Researcher: The target is the anti-sigma factor antagonist from Desulfocurvibacter africanus.

Target sequence: MEEFRVDTIGEARVIRFAGEITMDNAQELKNRGRQVVEGQGRAVVMDLSKVTFIDSSGIGFLIVLKSRCDEAGKRFALLSPSVQVRKTLRLVQLDAIFPVAANEGDMARILSL

Starting binder: PPPFKSLYDLIQFLVPFIASKAGGGGFHDFDFDFDDVKEELKEFLEEVKSGKFNSEFFKDFKDVDLKFLLELLEELLEIVEEFEESQ

Co-folded model of the target and the binder:
């Protein structure tokens, strides 16, 4: 999965992904996300700045990622979701559950680190 | 009675429920087990499929495409089943 990268910024592991998150790739993203949560760091950030579309499977990926962070005692946030992705989250009422950093400068505050 | 009166309630319950059951080390005493959660999700799925939206869960549900809701409930059921199997 060429567009999946993990950066380290302070105590946060930042998952960078570009493209669509759908049934075609959601399971692989769940698997790779689990490995990131089990690794180093005190927080996980899902960078959605280059994510162009998300369906129900992609919502499932975000739910699983958040749940695994909670299990591990790690902080979790979304980074820079597009207006369209945020509308999708609101349509399914998930916008109150996923903390959101508008940009990298906001991450420490949103993660409470 | 079911604990889930909205999609928000369901997911706000489900995330910590999954985390507590999957972790094992931080066992928490929920009123529901995996079987209870799966049965509730299956009942919601049947209501969506039948078009008979009788439960309070659907009373404020105005703007979500029914196809998307069905797919999301199926996804949530699969997630619950995956975490149950990891026990």
């Amino acid at each position: 999965m060429e567009e999946f990268r993990v950066d380290t910024i302070g105590e946060a592991r930042v998952i960078r992904f570009a493209g669509e998150i759908t049934m075609d790739n959601a399971q692989e993203l769940k698997n790779r996300g689990r490995q990131v949560v089990e690794g180093q760091g005190r927080a996980v950030v899902m960078d959605l700045s280059k994510v162009t579309f998300i369906d129900s499977s992609g919502i499932g990926f975000l739910i699983v990622l958040k749940s695994r962070c909670d299990e591990a005692g790690k902080r979790f946030a979304l980074l820079s979701p597009s207006v369209q992705v945020r509308k999708t989250l609101r349509l399914v009422q998930l916008d109150a559950i996923f903390p959101v950093a508008a940009n990298e400068g906001d991450m420490a505050r949103i993660l409470s680190l | 009675p079911p604990p889930f009166k909205s999609l928000y309630d369901l997911i706000q319950f489900l995330v910590p429920f999954i985390a507590s059951k999957a972790g094992g080390g931080g066992f928490h005493d929920f009123d529901f087990d995996f079987d209870d959660v799966k049965e509730e999700l299956k009942e919601f799925l049947e209501e969506v499929k039948s078009g008979k939206f009788n439960s309070e869960f659907f009373k404020d549900f105005k703007d979500v495409d029914l196809k998307f809701l069905l797919e999301l409930l199926e996804e949530l059921l699969e997630i619950v089943e995956e975490f149950e199997e990891s026990q």

Modeller: All structures and mutation effects here are computed predictions, not measurements.

Researcher: For the first trial, does F83E make the binder weaker?

Modeller: Yes, it is predicted to be weaker. The binder's Phe83, in helix 3, rests against the target's Arg68. Glutamate could in principle pair with that arginine, but the variant has no reliable placement, suggesting that the ring's broad surface matters more. The starting design remains the template.

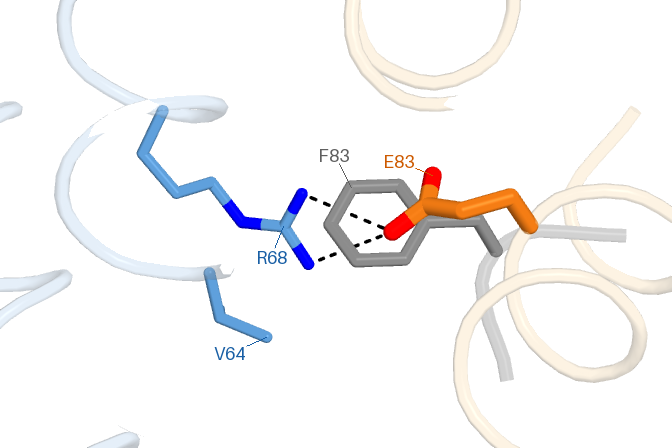
F83E beside the target's Val64 and Arg68, with the old side chain gray, the new one orange and target residues blue. The close-ups each come from a single predicted structure, whose polar contacts are dashed; the description keeps to bonds found in a majority of the models.

Researcher: How would Y8K+A19G+E71L+F83Y change the interaction?

Modeller: It is expected to weaken it, leaving the pose uncertain. In binder helix 1, Tyr8 covers the target's Gln93, Ala96 and Ile97, and Ala19 meets the target's Glu71. Lysine puts charge on a largely nonpolar patch, and glycine can loosen a helix. The helix 3 mutations alter a marginal contact with the target's Ser56 and the ring against its Arg68, so the blame can't be assigned.

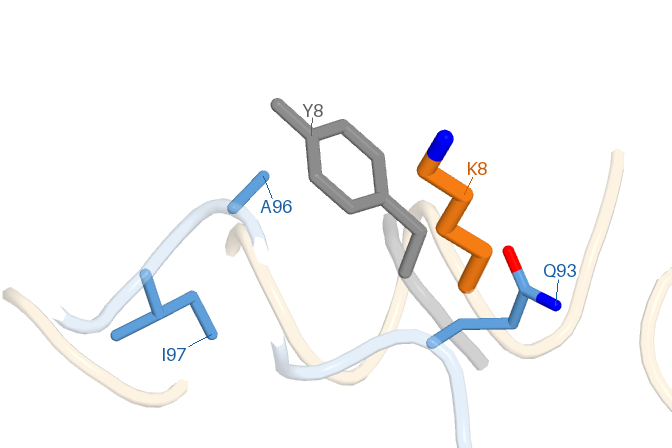
Y8K with the target's Gln93, Ala96 and Ile97.

Researcher: Does F68N+E75D represent an improvement?

Modeller: No, a large predicted regression, with no dependable pose. In binder helix 3, Phe68 lies against the target's Asp55, Ser56, Thr88 and Val92, while Glu75 forms a salt bridge with the target's Lys30. Asparagine gives up nonpolar bulk and aspartate gives up reach; either could be responsible.

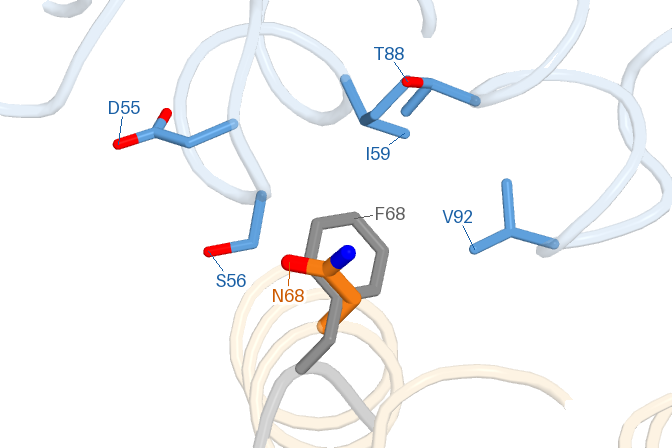
F68N laid onto the earlier pose, with the target's Asp55, Ser56, Ile59, Thr88 and Val92.

Researcher: Would D65P+L69M+E71D+S86E strengthen the grip?

Modeller: Yes, the modelled grip strengthens, and this becomes the template. The binder's Ser86 had no lasting contact, whereas Glu86 forms salt bridges with the target's Arg34 and Arg68. That is a plausible cause, though it isn't isolated. The binder's Pro65 and Met69 stay off the target, and its Asp71 only grazes the target's Ser56. Elsewhere, the binder's Phe61 reaches the target's Val92, and its Phe68 and Leu72 gain backbone hydrogen bonds to that serine.

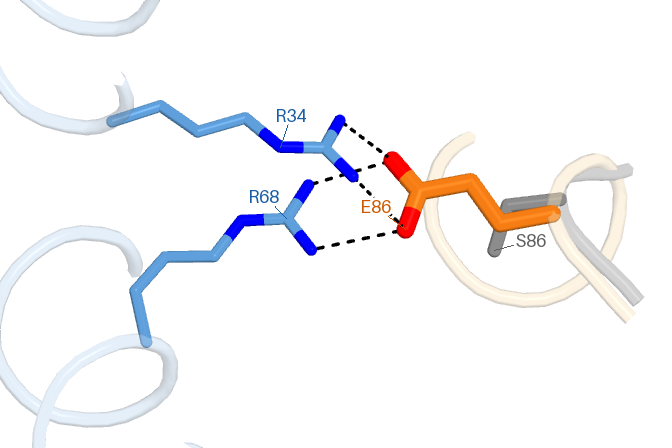
S86E with the target's Arg34 and Arg68.

Researcher: Can you tell me whether Y8R+F68W+E75Q+I79V makes a weaker binder?

Modeller: Yes, much weaker in the prediction, with no settled pose. Arginine adds charge by the target's Gln93, tryptophan may crowd the site at its Ile59 and Val92, and glutamine cannot form the salt bridge to its Lys30. Valine also shortens the side chain on the target's Gly60 and Val64. These effects can't be separated.

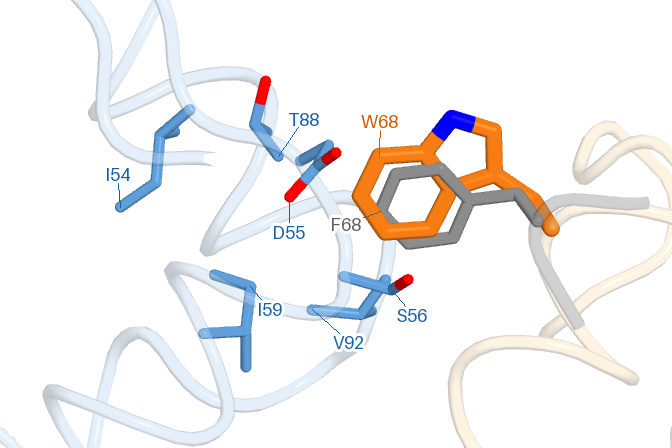
F68W with the target's Ile54, Asp55, Ser56, Ile59, Thr88 and Val92.

Researcher: What would F68L+E86D do to the interaction?

Modeller: It is predicted to weaken it. The binder's Asp86 keeps the salt bridges to the target's Arg34 and Arg68. Leu68, however, retains only the target's Val92, losing Asp55, Ser56, Ile59 and Thr88. Leucine probably underfills the site, though the paired mutation prevents certainty.

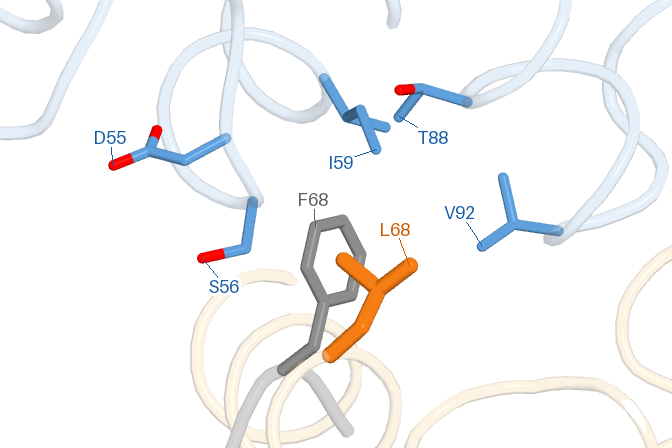
F68L with the target's Asp55, Ser56, Ile59, Thr88 and Val92.

Researcher: Is F68G an improvement?

Modeller: No, a severe computed regression, and the binder can't be placed reliably. Glycine removes the whole side chain that lay against the target's Ile59, Thr88 and Val92, and may destabilize binder helix 3 too.

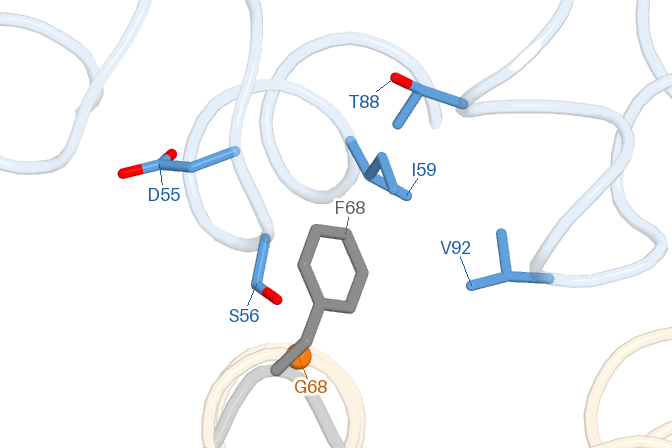
F68G laid onto the earlier pose, with the target's Asp55, Ser56, Ile59, Thr88 and Val92.

Researcher: Would V15S+D60L+F68Y+E75H tighten the hold?

Modeller: No, the predicted hold is far looser and the pose unresolved. The binder's Val15 and Asp60 only brush the target. The likelier culprits are the hydroxyl added to the binder's Phe68 and the loss of the negative charge facing the target's Lys30, but this trial can't distinguish them.

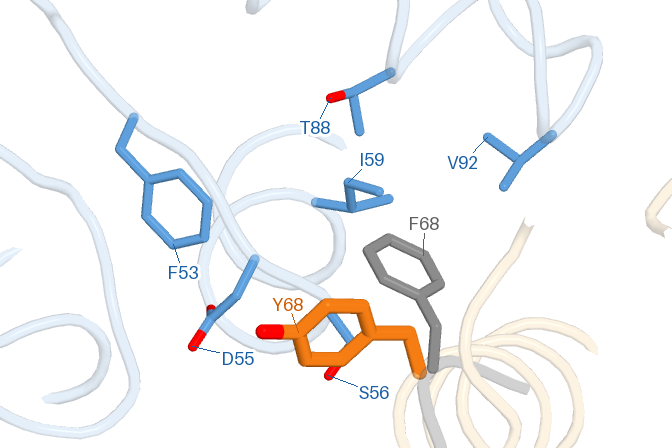
F68Y with the target's Phe53, Asp55, Ser56, Ile59, Thr88 and Val92.

Researcher: I wonder whether F68N alone weakens the binder.

Modeller: Yes, the model has it far weaker, without a trustworthy pose, even with the binder's Glu75 intact. A small polar amide is presumably a poor substitute for a ring against the target's Ile59 and Val92.

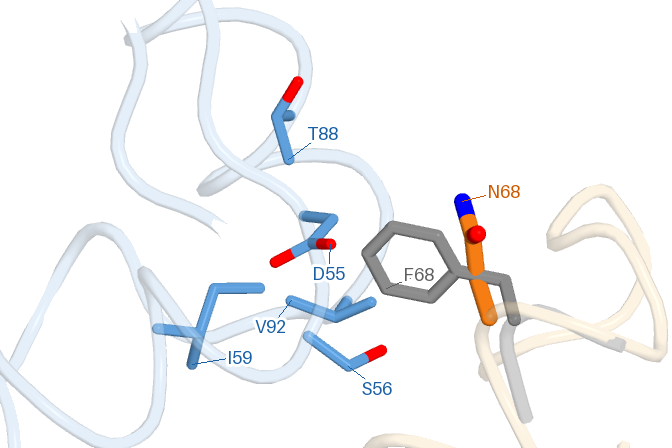
F68N overlaid on the earlier pose, with the target's Asp55, Ser56, Ile59, Thr88 and Val92.

Researcher: How would E75L affect the interaction?

Modeller: It is expected to weaken it greatly, and no clear pose emerges. The binder's Glu75 lies over the target's Ser57 and Gly60 and pairs with its Lys30. Leucine offers packing but no charge, so the salt bridge appears important.

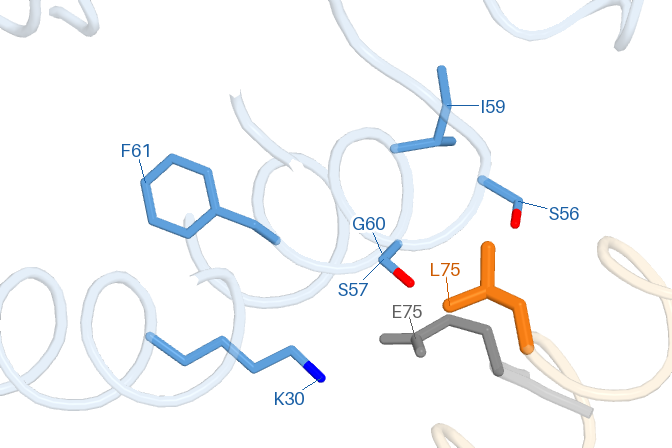
E75L with the target's Lys30, Ser56, Ser57, Ile59, Gly60 and Phe61.

Researcher: Does F68H+E86L improve binding?

Modeller: No, predicted binding falls sharply and the placement becomes uncertain. Histidine puts a smaller, polar ring by the target's Ile59 and Val92, while leucine cannot pair with its Arg34 and Arg68. Both may contribute.

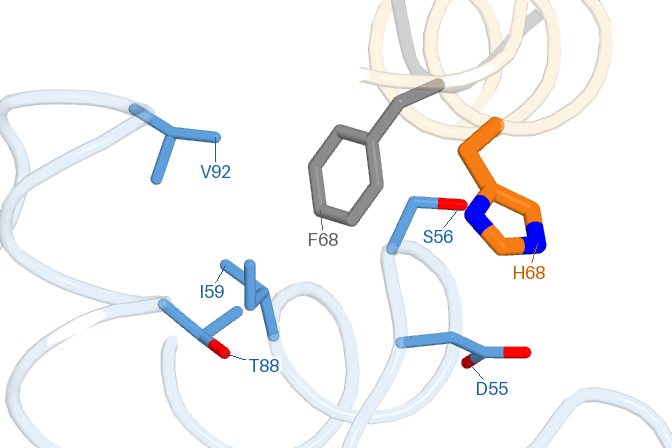
F68H with the target's Asp55, Ser56, Ile59, Thr88 and Val92.

Researcher: Would F68Y by itself strengthen the grip?

Modeller: No, the computed grip is far weaker, with no convincing pose. Just an added hydroxyl is enough. I infer that the site around the target's Ile59, Thr88 and Val92 lacks either room or a hydrogen-bond partner for it.

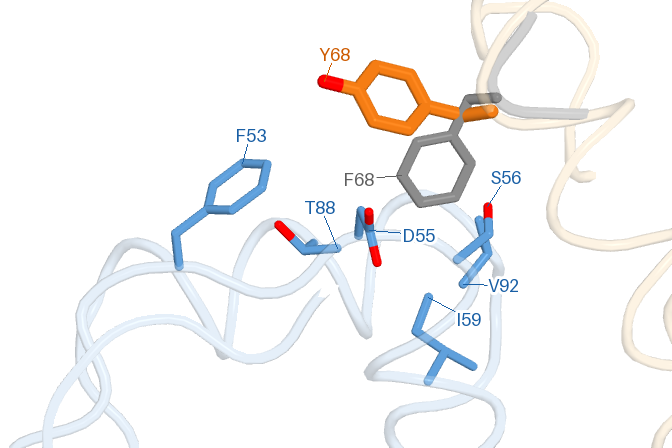
F68Y laid onto the earlier pose, with the target's Phe53, Asp55, Ser56, Ile59, Thr88 and Val92.

Researcher: Does I79N+F83L make a weaker binder?

Modeller: Yes, much weaker by prediction, and its position is unclear. The binder's Ile79 sits on the target's Gly60 and Val64, and its Phe83 on the target's Val64 and Arg68. A polar amide and a smaller side chain probably cover that stretch of helix poorly, though neither is isolated.

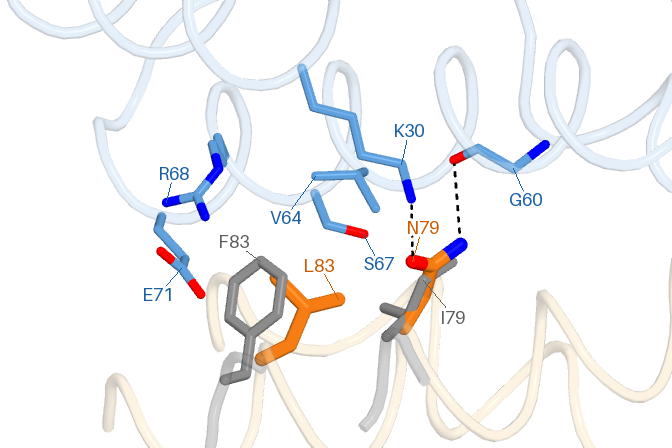
I79N+F83L with the target's Lys30, Gly60, Val64, Ser67, Arg68 and Glu71.

Researcher: How would P16E change the interaction?

Modeller: It is predicted to strengthen it, and joins the template. The contacts don't explain this: neither residue steadily touches the target, and the binder's Val64 even loses its packing on the target's Leu91. Replacing proline, which lacks a backbone amide hydrogen, may steady binder helix 1.

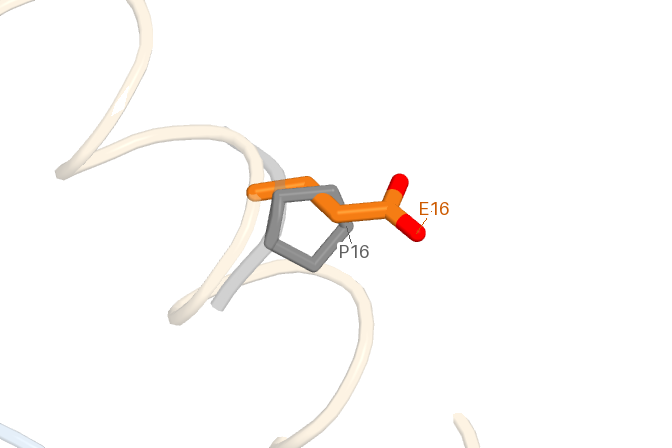
P16E, with no target residue close enough to be drawn.

Researcher: Is V64R+F83M an improvement?

Modeller: No, a large modelled regression, and the pose shifts. Arginine in the binder's loop loses valine's light contact with the target's Leu91. Methionine merely skims the target's Ser67, giving up the ring's packing on its Val64 and Arg68. The binder's Leu7 and Tyr8 also lose packing, despite new contacts further along helix 1. Either mutation could drive the shift.

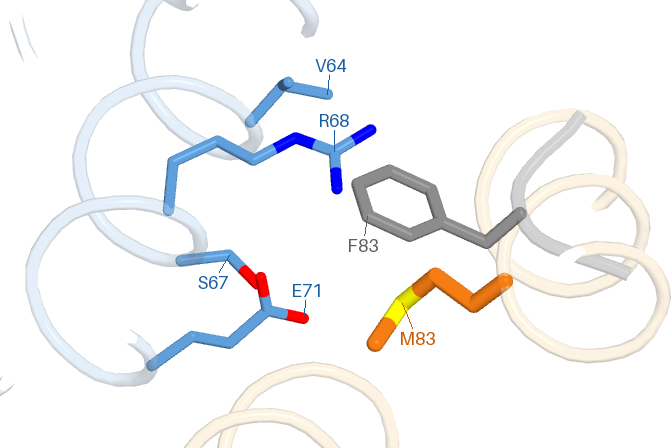
F83M with the target's Val64, Ser67, Arg68 and Glu71.

Researcher: Would I11V+F61Y strengthen the grip?

Modeller: Yes, the predicted grip is stronger, and both enter the template. The binder's Val11 keeps isoleucine's contacts with the target's Ile63, Leu94 and Ile97. In the loop, Phe61 had no lasting contact in the preceding template, whereas Tyr61 lies against the target's Val92 and Gln93. The binder's Leu7 also reaches the target's Leu94. The added packing may explain the gain, but neither mutation earns sole credit.

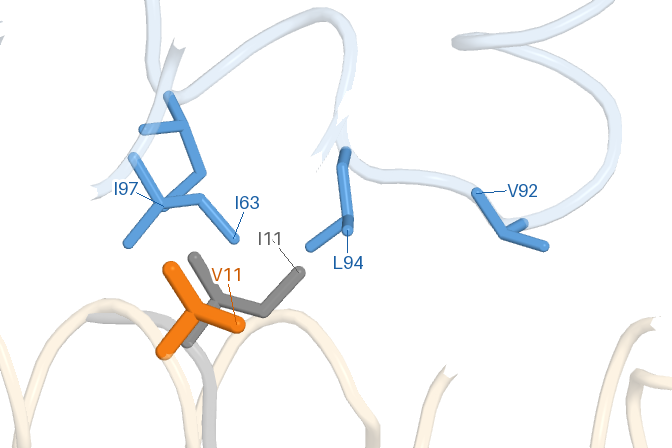
I11V with the target's Ile63, Val92, Leu94 and Ile97.

Researcher: Could you say whether A19M+Y61R+E75F+L76I weakens the binder?

Modeller: Yes, it is expected to be far weaker, with no reliable pose. Phenylalanine removes the charge facing the target's Lys30, echoing E75L, and arginine replaces the ring on its Val92 and Gln93. Methionine adds bulk by the target's Asp70, and isoleucine alters a faint contact with its Ile63. Their shares are unknown.

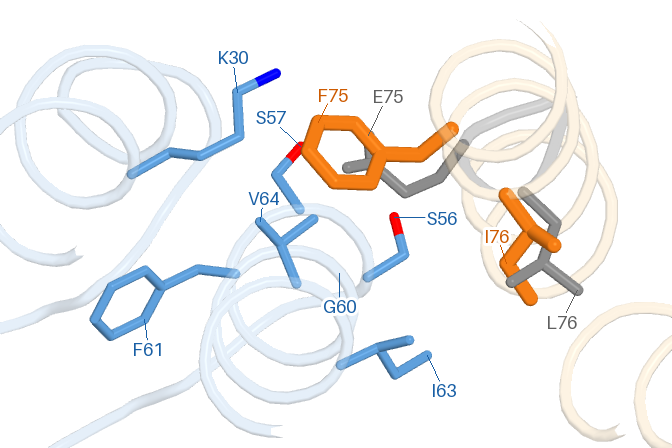
E75F+L76I with the target's Lys30, Ser56, Ser57, Gly60, Phe61, Ile63 and Val64.

Researcher: What would Y8M+D60E+Y61I+D63E do to the interaction?

Modeller: It is predicted to weaken it greatly. The binder's Met8 meets the target's Val92 and Gln93, whereas tyrosine covered its Ala96 and Ile97. In the binder's loop, Glu60 loses the backbone hydrogen bond to the target's Gln93, Ile61 loses tyrosine's packing, and Glu63 stays marginal. The binder's Leu7 and Val11 lose contacts too, and gains at its Gln12 and Val15 apparently don't compensate. No single cause is isolated.

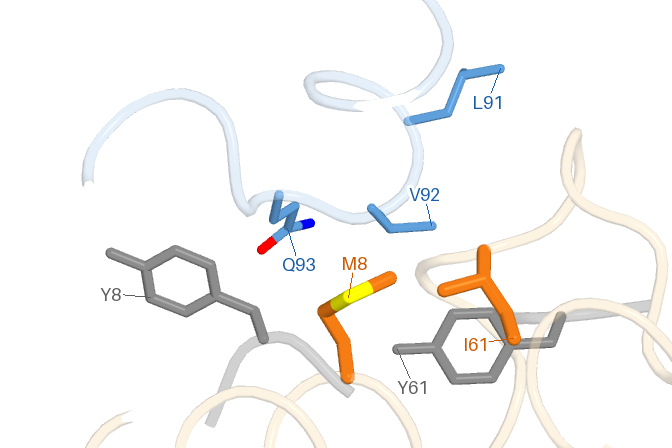
Y8M+Y61I with the target's Leu91, Val92 and Gln93, the old binder laid onto the new pose.

Researcher: Which design is best overall?

Modeller: The template carrying I11V+P16E+F61Y+D65P+L69M+E71D+S86E. It has a confident modelled interface and is predicted to bind far better than the start.

Final binder: PPPFKSLYDLVQFLVEFIASKAGGGGFHDFDFDFDDVKEELKEFLEEVKSGKFNSEFFKDYKDVPLKFMLDLLEELLEIVEEFEEEQ

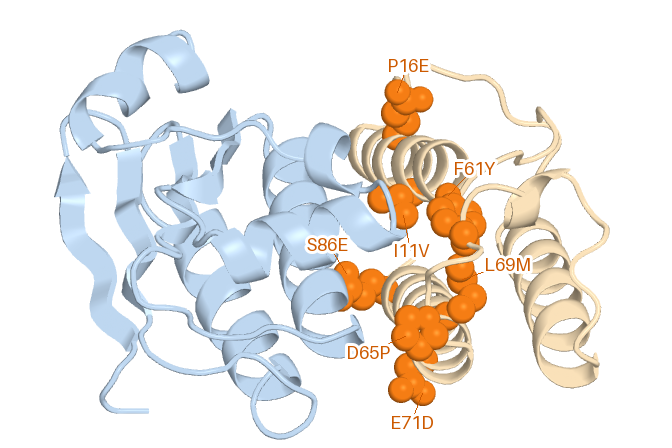
The final complex, with the target pale blue, the binder pale orange and side chains that differ from the start as orange spheres.

Researcher: What does this target want from a binder?

Modeller: The predictions favor nonpolar packing supported by well-placed acids. On binder helix 3, they favor Phe68 against the target's Ile59, Thr88 and Val92, with Leu72 alongside, and Ile79 and Phe83 over the target's Val64. They favor Glu75 facing the target's Lys30, and an acid at binder position 86 facing its Arg34 and Arg68.

On helix 1 and the loop, the binder's Leu7, Tyr8, Val11 and Tyr61 cover the target's surface from Val92 to Ile97, although the evidence for these comes from combined mutations.

The predictions argue against proline at binder position 16, removing the charge at 75, and replacing the phenylalanine at 83 or, above all, at 68, where even tyrosine is costly.